Near the middle of this binding site sits a glutamate, an acidic side chain ringed by aromatic and polar neighbors. Four residues of the starting binder touch it. The target is a tetratricopeptide repeat protein from Cyanophyceae, and the chain shown may be only one of its domains. The binder is a nanobody. Its residues are numbered sequentially along the chain, not by an antibody scheme.

Target sequence: MKGKVLTGLGELSQLQNDYETAFSYHTQAIAILEKLGAKCDLAEAYYQLGLTYQETGELAQSQDDFNRAIKLWEQINAPKQMARVRESIKK
Starting binder sequence: QVQLQESGGGLVQAGGSLRLSCAASGNIDSFFAVGWYRQAPGKERELVASIYSGGITNYADSVKGRFTISRDNAKNTVYLQMNSLKPEDTAVYYCAARRRGSVSYSRNPLDRYDYWGQGTQVTVSS

The two are predicted to dock like this:
Amino acid sequence: MKGKVLTGLGELSQLQNDYETAFSYHTQAIAILEKLGAKCDLAEAYYQLGLTYQETGELAQSQDDFNRAIKLWEQINAPKQMARVRESIKK
Amino acid sequence: QVQLQESGGGLVQAGGSLRLSCAASGNIDSFFAVGWYRQAPGKERELVASIYSGGITNYADSVKGRFTISRDNAKNTVYLQMNSLKPEDTAVYYCAARRRGSVSYSRNPLDRYDYWGQGTQVTVSS
């Protein structure tokens, strides 16, 4: 619950161009969701962090974030979510 | 090792302006991000502004419309233009930089930066 809310706050922060706050919300979300073993929500947190770094231009971090999201969604057989990540990589 | 040196701080009356400079010993094209942070006595270090390698900028709400971050790659320097200064802006101002290719998942936002300057004092009198 708290981890998913933090991911949502990170998305909102990015839309408002508050990138440092977005980075902080997403890293907090990842830490909580990792402890809980919540693979689907954890994958979403990595994906959103990747989008934030992609927008600001850190391609190495963004690629690592997207790869972690894909790996988690692959483990739970989530092809729609994997396709979403792959579409973002093409940008 | 990269070193960052702040300059341009000082004492100024409310409503005045200052321009801070952050000179890097290394090539600033190697940085993903450069930011200005500030710390008032008894307070935590907080973000003021950041500029990313693509030119995107980010500002704390308290300084939006008054401060402008910019970069001059030829001089290897990042600037913070501070206008309409208020007593609440009184703090030590720190320059920080994150190198390209750095990967971090730390919850502490200050750990996202690899290099820090020594700080420059800005004092705004009423």
């Amino acid at each position: 619950m708290k981890g998913k809310v933090l991911t949502g706050l990170g998305e909102l922060s990015q839309l408002q161009n508050d990138y440092e706050t977005a980075f902080s919300y997403h890293t907090q979300a990842i830490a909580i969701l990792e402890k809980l073993g919540a693979k689907c929500d954890l994958a979403e947190a990595y994906y959103q962090l990747g989008l934030t770094y992609q927008e600001t231009g850190e391609l190495a971090q963004s690629q690592d974030d997207f790869n972690r999201a894909i790996k988690l969604w692959e483990q739970i057989n989530a092809p729609k979510q994997m396709a979403r990540v792959r579409e973002s990589i093409k940008k | 090792q990269v070193q960052l040196q702040e300059s341009g701080g000082g004492l100024v009356q409310a409503g005045g302006s200052l321009r801070l400079s952050c000179a890097a010993s290394g090539n600033i094209d190697s940085f993903f991000a450069v930011g200005w942070y500030r710390q008032a006595p008894g307070k935590e270090r907080e973000l003021v502004a950041s500029i990313y390698s693509g030119g995107i900028t980010n500002y704390a709400d308290s300084v939006k419309g008054r401060f402008t971050i910019s970069r001059d790659n030829a001089k290897n320097t990042v600037y913070l233009q501070m206008n309409s200064l208020k007593p609440e802006d009184t703090a030590v101002y720190y320059c920080a930089a994150r190198r390209r290719g750095s990967v971090s998942y730390s919850r502490n936002p200050l750990d996202r930066y690899d290099y820090w300057g020594q700080g420059t004092q800005v004092t705004v009198s009423s």

That glutamate is the target's E20. The binder's R112 forms a salt bridge with it, Y52 and Y113 hydrogen-bond to it, and L47 packs against it. Nearby, the binder's F32 covers Y53, T56, G57 and E58 of the target, while CDR3 runs along Q61, D64, D65 and R68.

Structures and binding effects alike are computed here, not measured. Each step changes the best design so far, called the template.

## Step 1: R98→W and S106→P

Both changes are in CDR3, and together they are predicted to weaken binding, so the starting design remains the template. R98 hydrogen-bonds to the target's Y53 and Q61 and packs on Y53. W98 packs on F23 and Y53 but makes neither hydrogen bond. P106 gains a backbone hydrogen bond to T27, which S106 only grazed. The lost polar contacts probably matter, though the two changes are not separated.

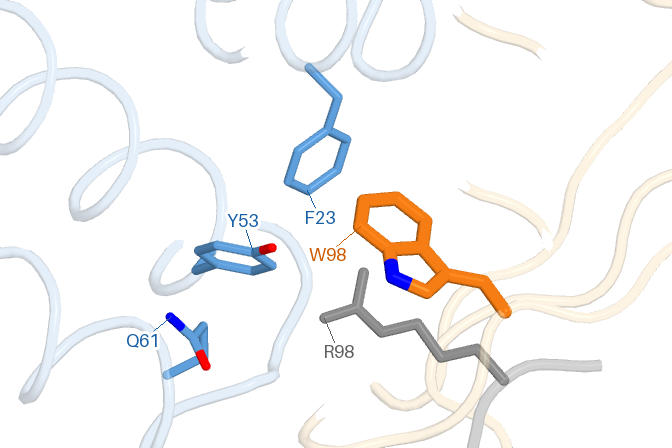
R98→W beside the target's F23, Y53 and Q61, with the old side chain gray, the new one orange and the target's residues blue. The close-ups each come from a single predicted structure, whose polar contacts are dashed; the text goes by what most predictions agree on, which may be fewer bonds.

## Step 2: S102→N and Y113→T

This CDR3 pair comes out far behind in the prediction, and the template stands. In the template, S102 lies lightly against the target's E58 and Q61, and Y113 hydrogen-bonds to E20. The model finds no reliable placement for the variant, so its new contacts cannot be described. Threonine is much smaller than tyrosine and may not reach E20, but either change could be responsible.

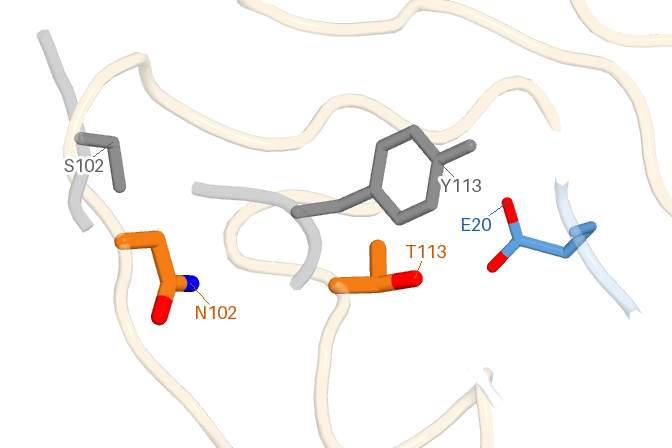
S102→N and Y113→T, with the target's E20.

## Step 3: S104→Y

This single CDR3 change is predicted to strengthen binding, and the variant becomes the template. Residue 104 keeps its backbone hydrogen bond to the target's Q61, and neighboring V103 now also packs on A60. Less helpfully, the binder's D61 comes close to the target's D18, which has the same charge. These small shifts do not really explain the gain.

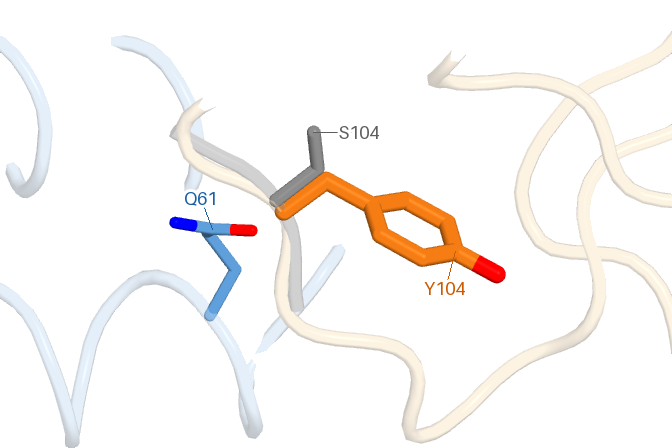
S104→Y beside the target's Q61.

## Step 4: F32→L, S53→A, T57→I and V103→P

With one change in CDR1, two in CDR2 and one in CDR3, this variant is predicted to destabilize the complex severely. The template is kept. F32 packs on the target's Y53, T56, G57 and E58, and V103 on A60, Q61 and D64; S53 and T57 make only light contact. No trustworthy pose emerges for the variant. Leucine lacks the aromatic ring of F32, a plausible cost, but four changes together cannot be ranked.

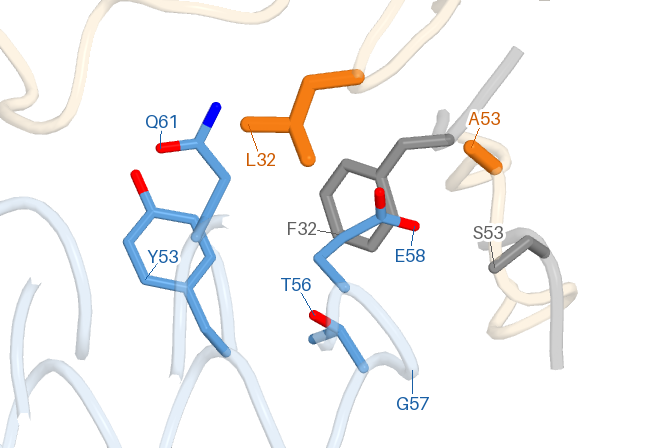
F32→L and S53→A near the target's Y53, T56, G57, E58 and Q61.

## Step 5: V103→R

Made alone, this CDR3 change is predicted to weaken binding greatly, and the template does not move. V103 packs on the target's A60, Q61 and D64. The variant's pose is too uncertain to show what R103 would touch. Charge offers no explanation, since an arginine should be at ease near D64 and D65.

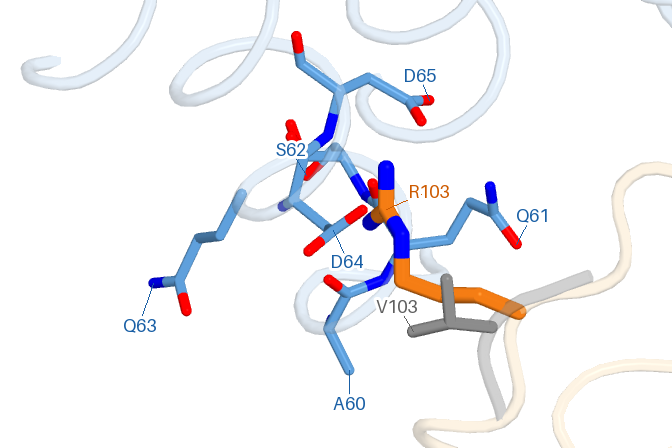
V103→R, laid onto the earlier design's pose, near the target's A60, Q61, D64 and D65.

## Step 6: Y52→F and Y105→F

Each change, one in CDR2 and one in CDR3, removes a single hydroxyl. The pair comes out far behind in the prediction, leaving the template as it was. Y52 packs on the target's Y19, F23 and T56 and hydrogen-bonds to E20; Y105 hydrogen-bonds to D64, D65 and R68. Phenylalanine cannot make those side-chain hydrogen bonds, which may account for part of the loss. Without a dependable pose, the blame cannot be divided.

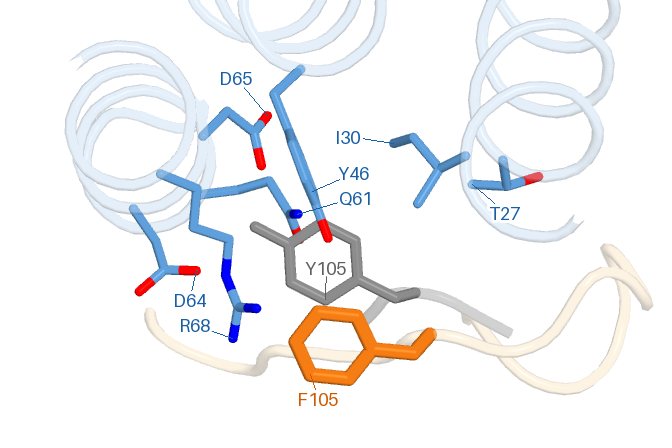
Y105→F, laid onto the earlier design's pose, near the target's D64, D65 and R68.

## Step 7: F32→L, S53→G, I56→A and Y104→S

The last of these changes undoes step 3, and the others fall in CDR1 and CDR2. The set is predicted to destabilize the complex by a wide margin, so it is not carried forward. In the template, F32 covers Y53, T56, G57 and E58 of the target, and I56 packs on Y19 and E55. Every new side chain is smaller, so lost packing is a reasonable suspicion, but the variant has no clear pose to confirm it.

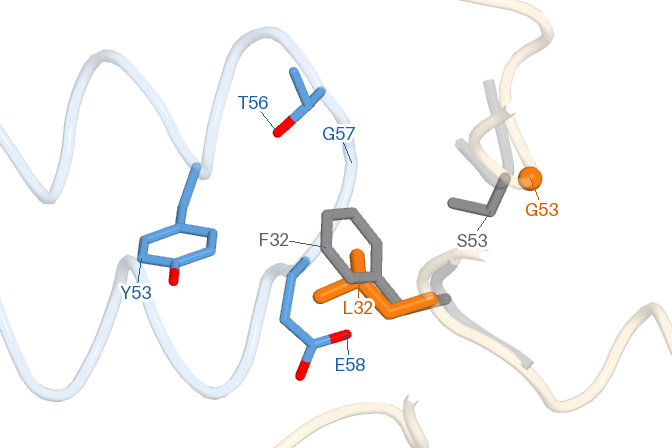
F32→L and S53→G, laid onto the earlier design's pose, near the target's Y53, T56, G57 and E58.

## Step 8: Y52→F, I56→V, V103→R and R107→Y

These two CDR2 and two CDR3 changes are together predicted to stabilize the complex, and the result is the new template. F52 gives up the hydrogen bond to E20 but still packs on the target's Y19, F23 and T56. V56 holds Y19 and E55 and adds T56. R103 forms salt bridges with D64 and D65 and hydrogen-bonds to Q61, despite lying near the like-charged R68. Y107 packs on T27 and Q28, where R107 had packed on A31. The new salt bridges probably help, yet V103→R failed badly alone in step 5, so its value seems to depend on its surroundings.

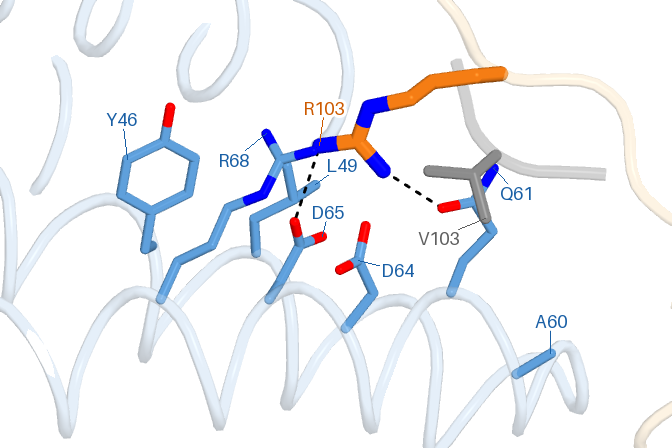
V103→R beside the target's Q61, D64, D65 and R68.

## Step 9: S53→N

This lone CDR2 change is predicted to weaken binding greatly, and the template holds. The side chain of S53 hydrogen-bonds to the backbone of the target's G57; N53 only brushes T56 and G57. Nearby, V56 leaves E55, and N58 loses its hydrogen bond to the backbone of N17. Asparagine is bulkier than serine and may fit this close contact poorly.

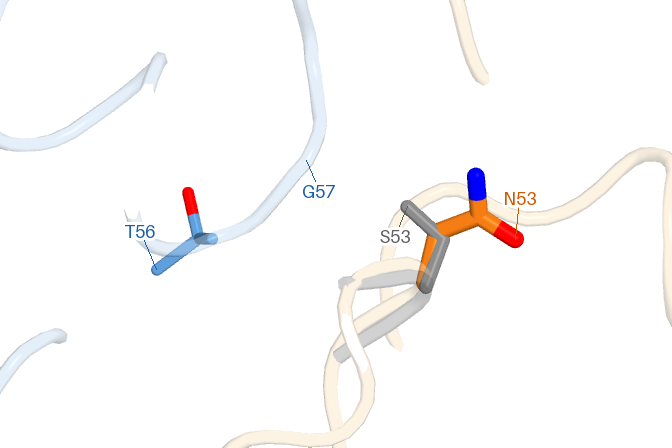
S53→N beside the target's T56 and G57.

## Step 10: T57→L and S102→F

Joining a CDR2 change to a CDR3 change, this variant comes out ahead in the prediction and becomes the template. L57 touches the target's N17 and Y19 as lightly as T57 did. F102 lies loosely against E58 and Q61, and the backbone hydrogen bond that S102 made to Q61 is gone. The contacts therefore do not account for the improvement, nor show which change brings it.

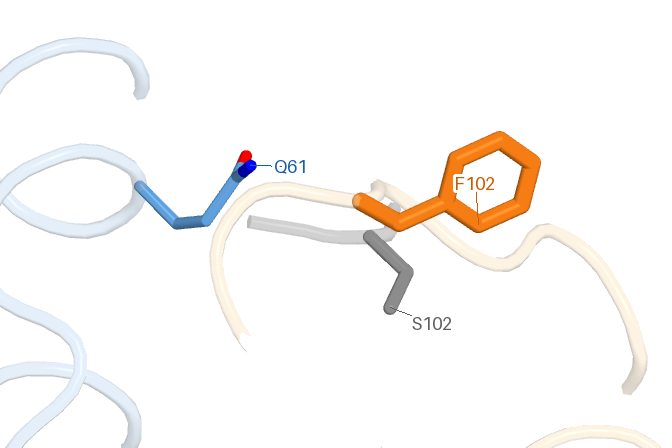
S102→F beside the target's Q61.

## Step 11: G101→E

A negative charge added here in CDR3 is predicted to destabilize the complex strongly, and the template is retained. The backbone hydrogen bond from residue 101 to the target's E58 survives, but the new side chain packs against that same glutamate. Repulsion between like charges is the likely problem. R103 also loses its salt bridge with D64.

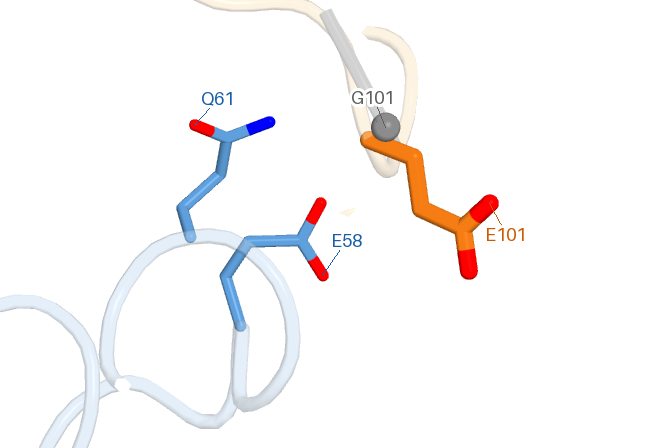
G101→E beside the target's E58 and Q61.

## Step 12: L57→P

This CDR2 change comes out far behind in the prediction, so the template is unchanged. P57 touches the target's N17 and Y19 as faintly as L57 did; the differences lie around it. F32 leaves G57, V56 leaves E55, and N58 loses its hydrogen bond to the backbone of N17. A new salt bridge from the binder's R100 to E58 does not compensate. Proline's rigidity may disturb the loop.

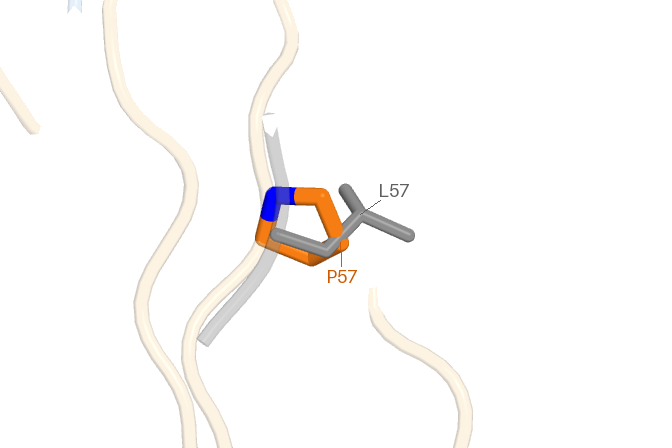
L57→P in CDR2, where no target residue is close enough to be drawn.

## Step 13: L57→T and Y107→R

Both changes restore residues of the starting design, and together they are predicted to weaken binding. The template stays. T57 keeps the same faint contact. R107 retains the backbone hydrogen bond to the target's S24 and adds a hydrogen bond to Q28, but no longer packs on T27. Losing the aromatic ring at 107 may contribute, though the pair leaves this unsettled.

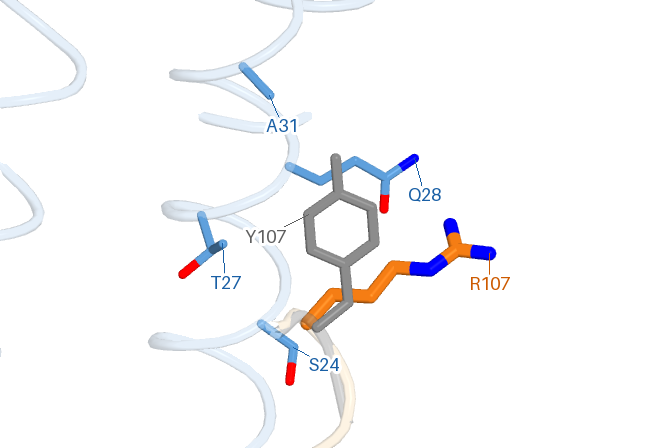
Y107→R near the target's S24, T27, Q28 and A31.

## Step 14: F32→M and N58→V

With one change in CDR1 and one in CDR2, this variant is predicted to destabilize the complex by a large margin and is set aside. M32 still packs on the target's G57 and E58 but loses F23, Y53 and T56. V58 packs on Y19 yet cannot replace N58's side-chain hydrogen bonds to the backbone of N17, Y19 and E20. Lost aromatic and polar contacts both fit the result, in unknown shares.

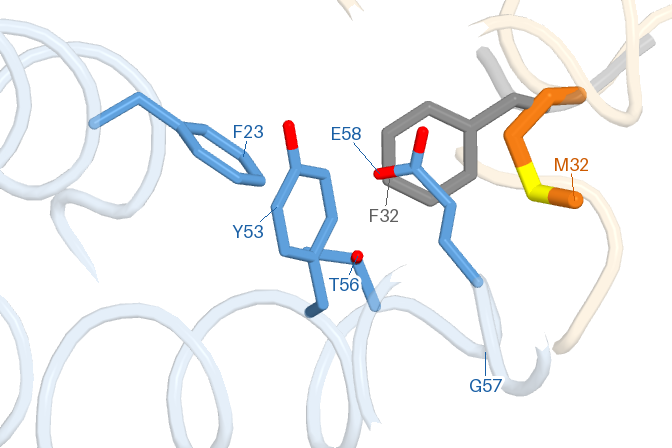
F32→M near the target's F23, Y53, T56, G57 and E58.

## Step 15: L57→E, R98→K, R103→P and Y105→S

One CDR2 change and three in CDR3 are predicted to weaken binding drastically, and the template remains. P103 packs on the target's Q61 but has none of R103's hydrogen bonds or its salt bridges with D64 and D65, probably a serious loss. The other three positions made only light contact beforehand: E57 still does, while K98 and S105 make none that lasts. The set does not isolate any one change.

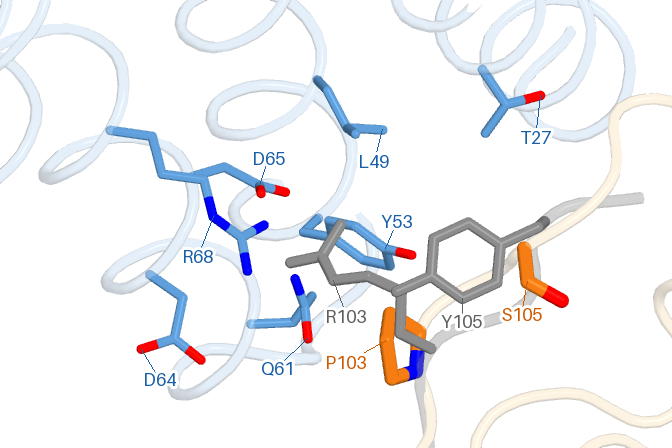
R103→P and Y105→S near the target's Q61, D64, D65 and R68.

## Step 16: G101→S and Y107→R

This CDR3 pair falls far behind in the prediction, and the template is kept. The backbone hydrogen bond from G101 to the target's E58 disappears, as do Y107's contacts with S24, T27 and Q28. New hydrogen bonds from S50 to E20 and from S53 to E58 do not make up for them. Losing both anchoring points plausibly explains the drop, without dividing it between the changes.

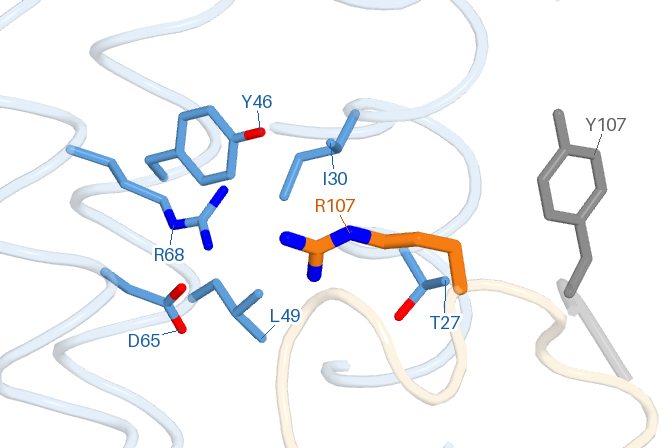
Y107→R, with the old binder laid onto the new pose, near the target's T27, D65 and R68.

## The best design

The best design overall is the template set in step 10, predicted to bind far more strongly than the starting one. It carries S104→Y, Y52→F, I56→V, V103→R, R107→Y, T57→L and S102→F.

Final binder sequence: QVQLQESGGGLVQAGGSLRLSCAASGNIDSFFAVGWYRQAPGKERELVASIFSGGVLNYADSVKGRFTISRDNAKNTVYLQMNSLKPEDTAVYYCAARRRGFRYYSYNPLDRYDYWGQGTQVTVSS

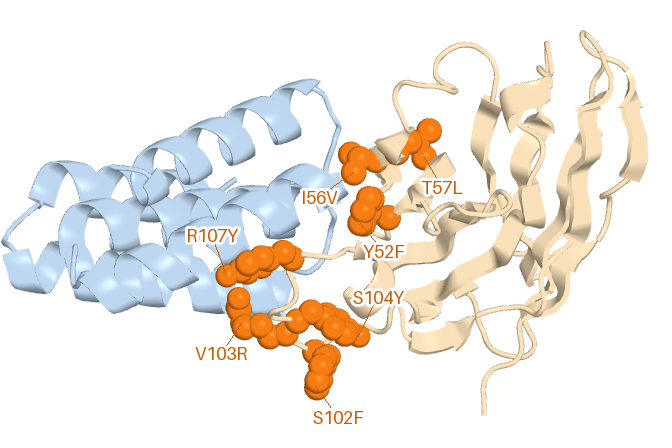
The whole final complex, with the target pale blue, the binder pale orange and the side chains that differ from the start as orange spheres.

## What this target wants from a binder

The predictions favor an aromatic residue at binder position 32, over the target's F23, Y53 and T56; leucine and methionine appear only in failing groups. They favor a small serine at 53, where asparagine fails alone and alanine and glycine fail in company. Position 52 needs an aromatic ring, and phenylalanine serves in the best design. A compact hydrophobic residue suits 56, and asparagine suits 58, where its side chain reaches the target's backbone.

In CDR3, glycine is favored at 101: glutamate beside E58 fails alone, and serine fails in a pair. Arginine at 103 can pair with D64 and D65, but only in a suitable setting. Tyrosine is favored at 107 over arginine, though never tested alone. Around E20, R112 offers the matching positive charge and Y113 a hydrogen bond.

What to avoid is negative charge near E58, proline at 57, and the loss of several contacts at once. Tyrosine at 104 and the pair L57 and F102 are also favored, for reasons the contacts leave open.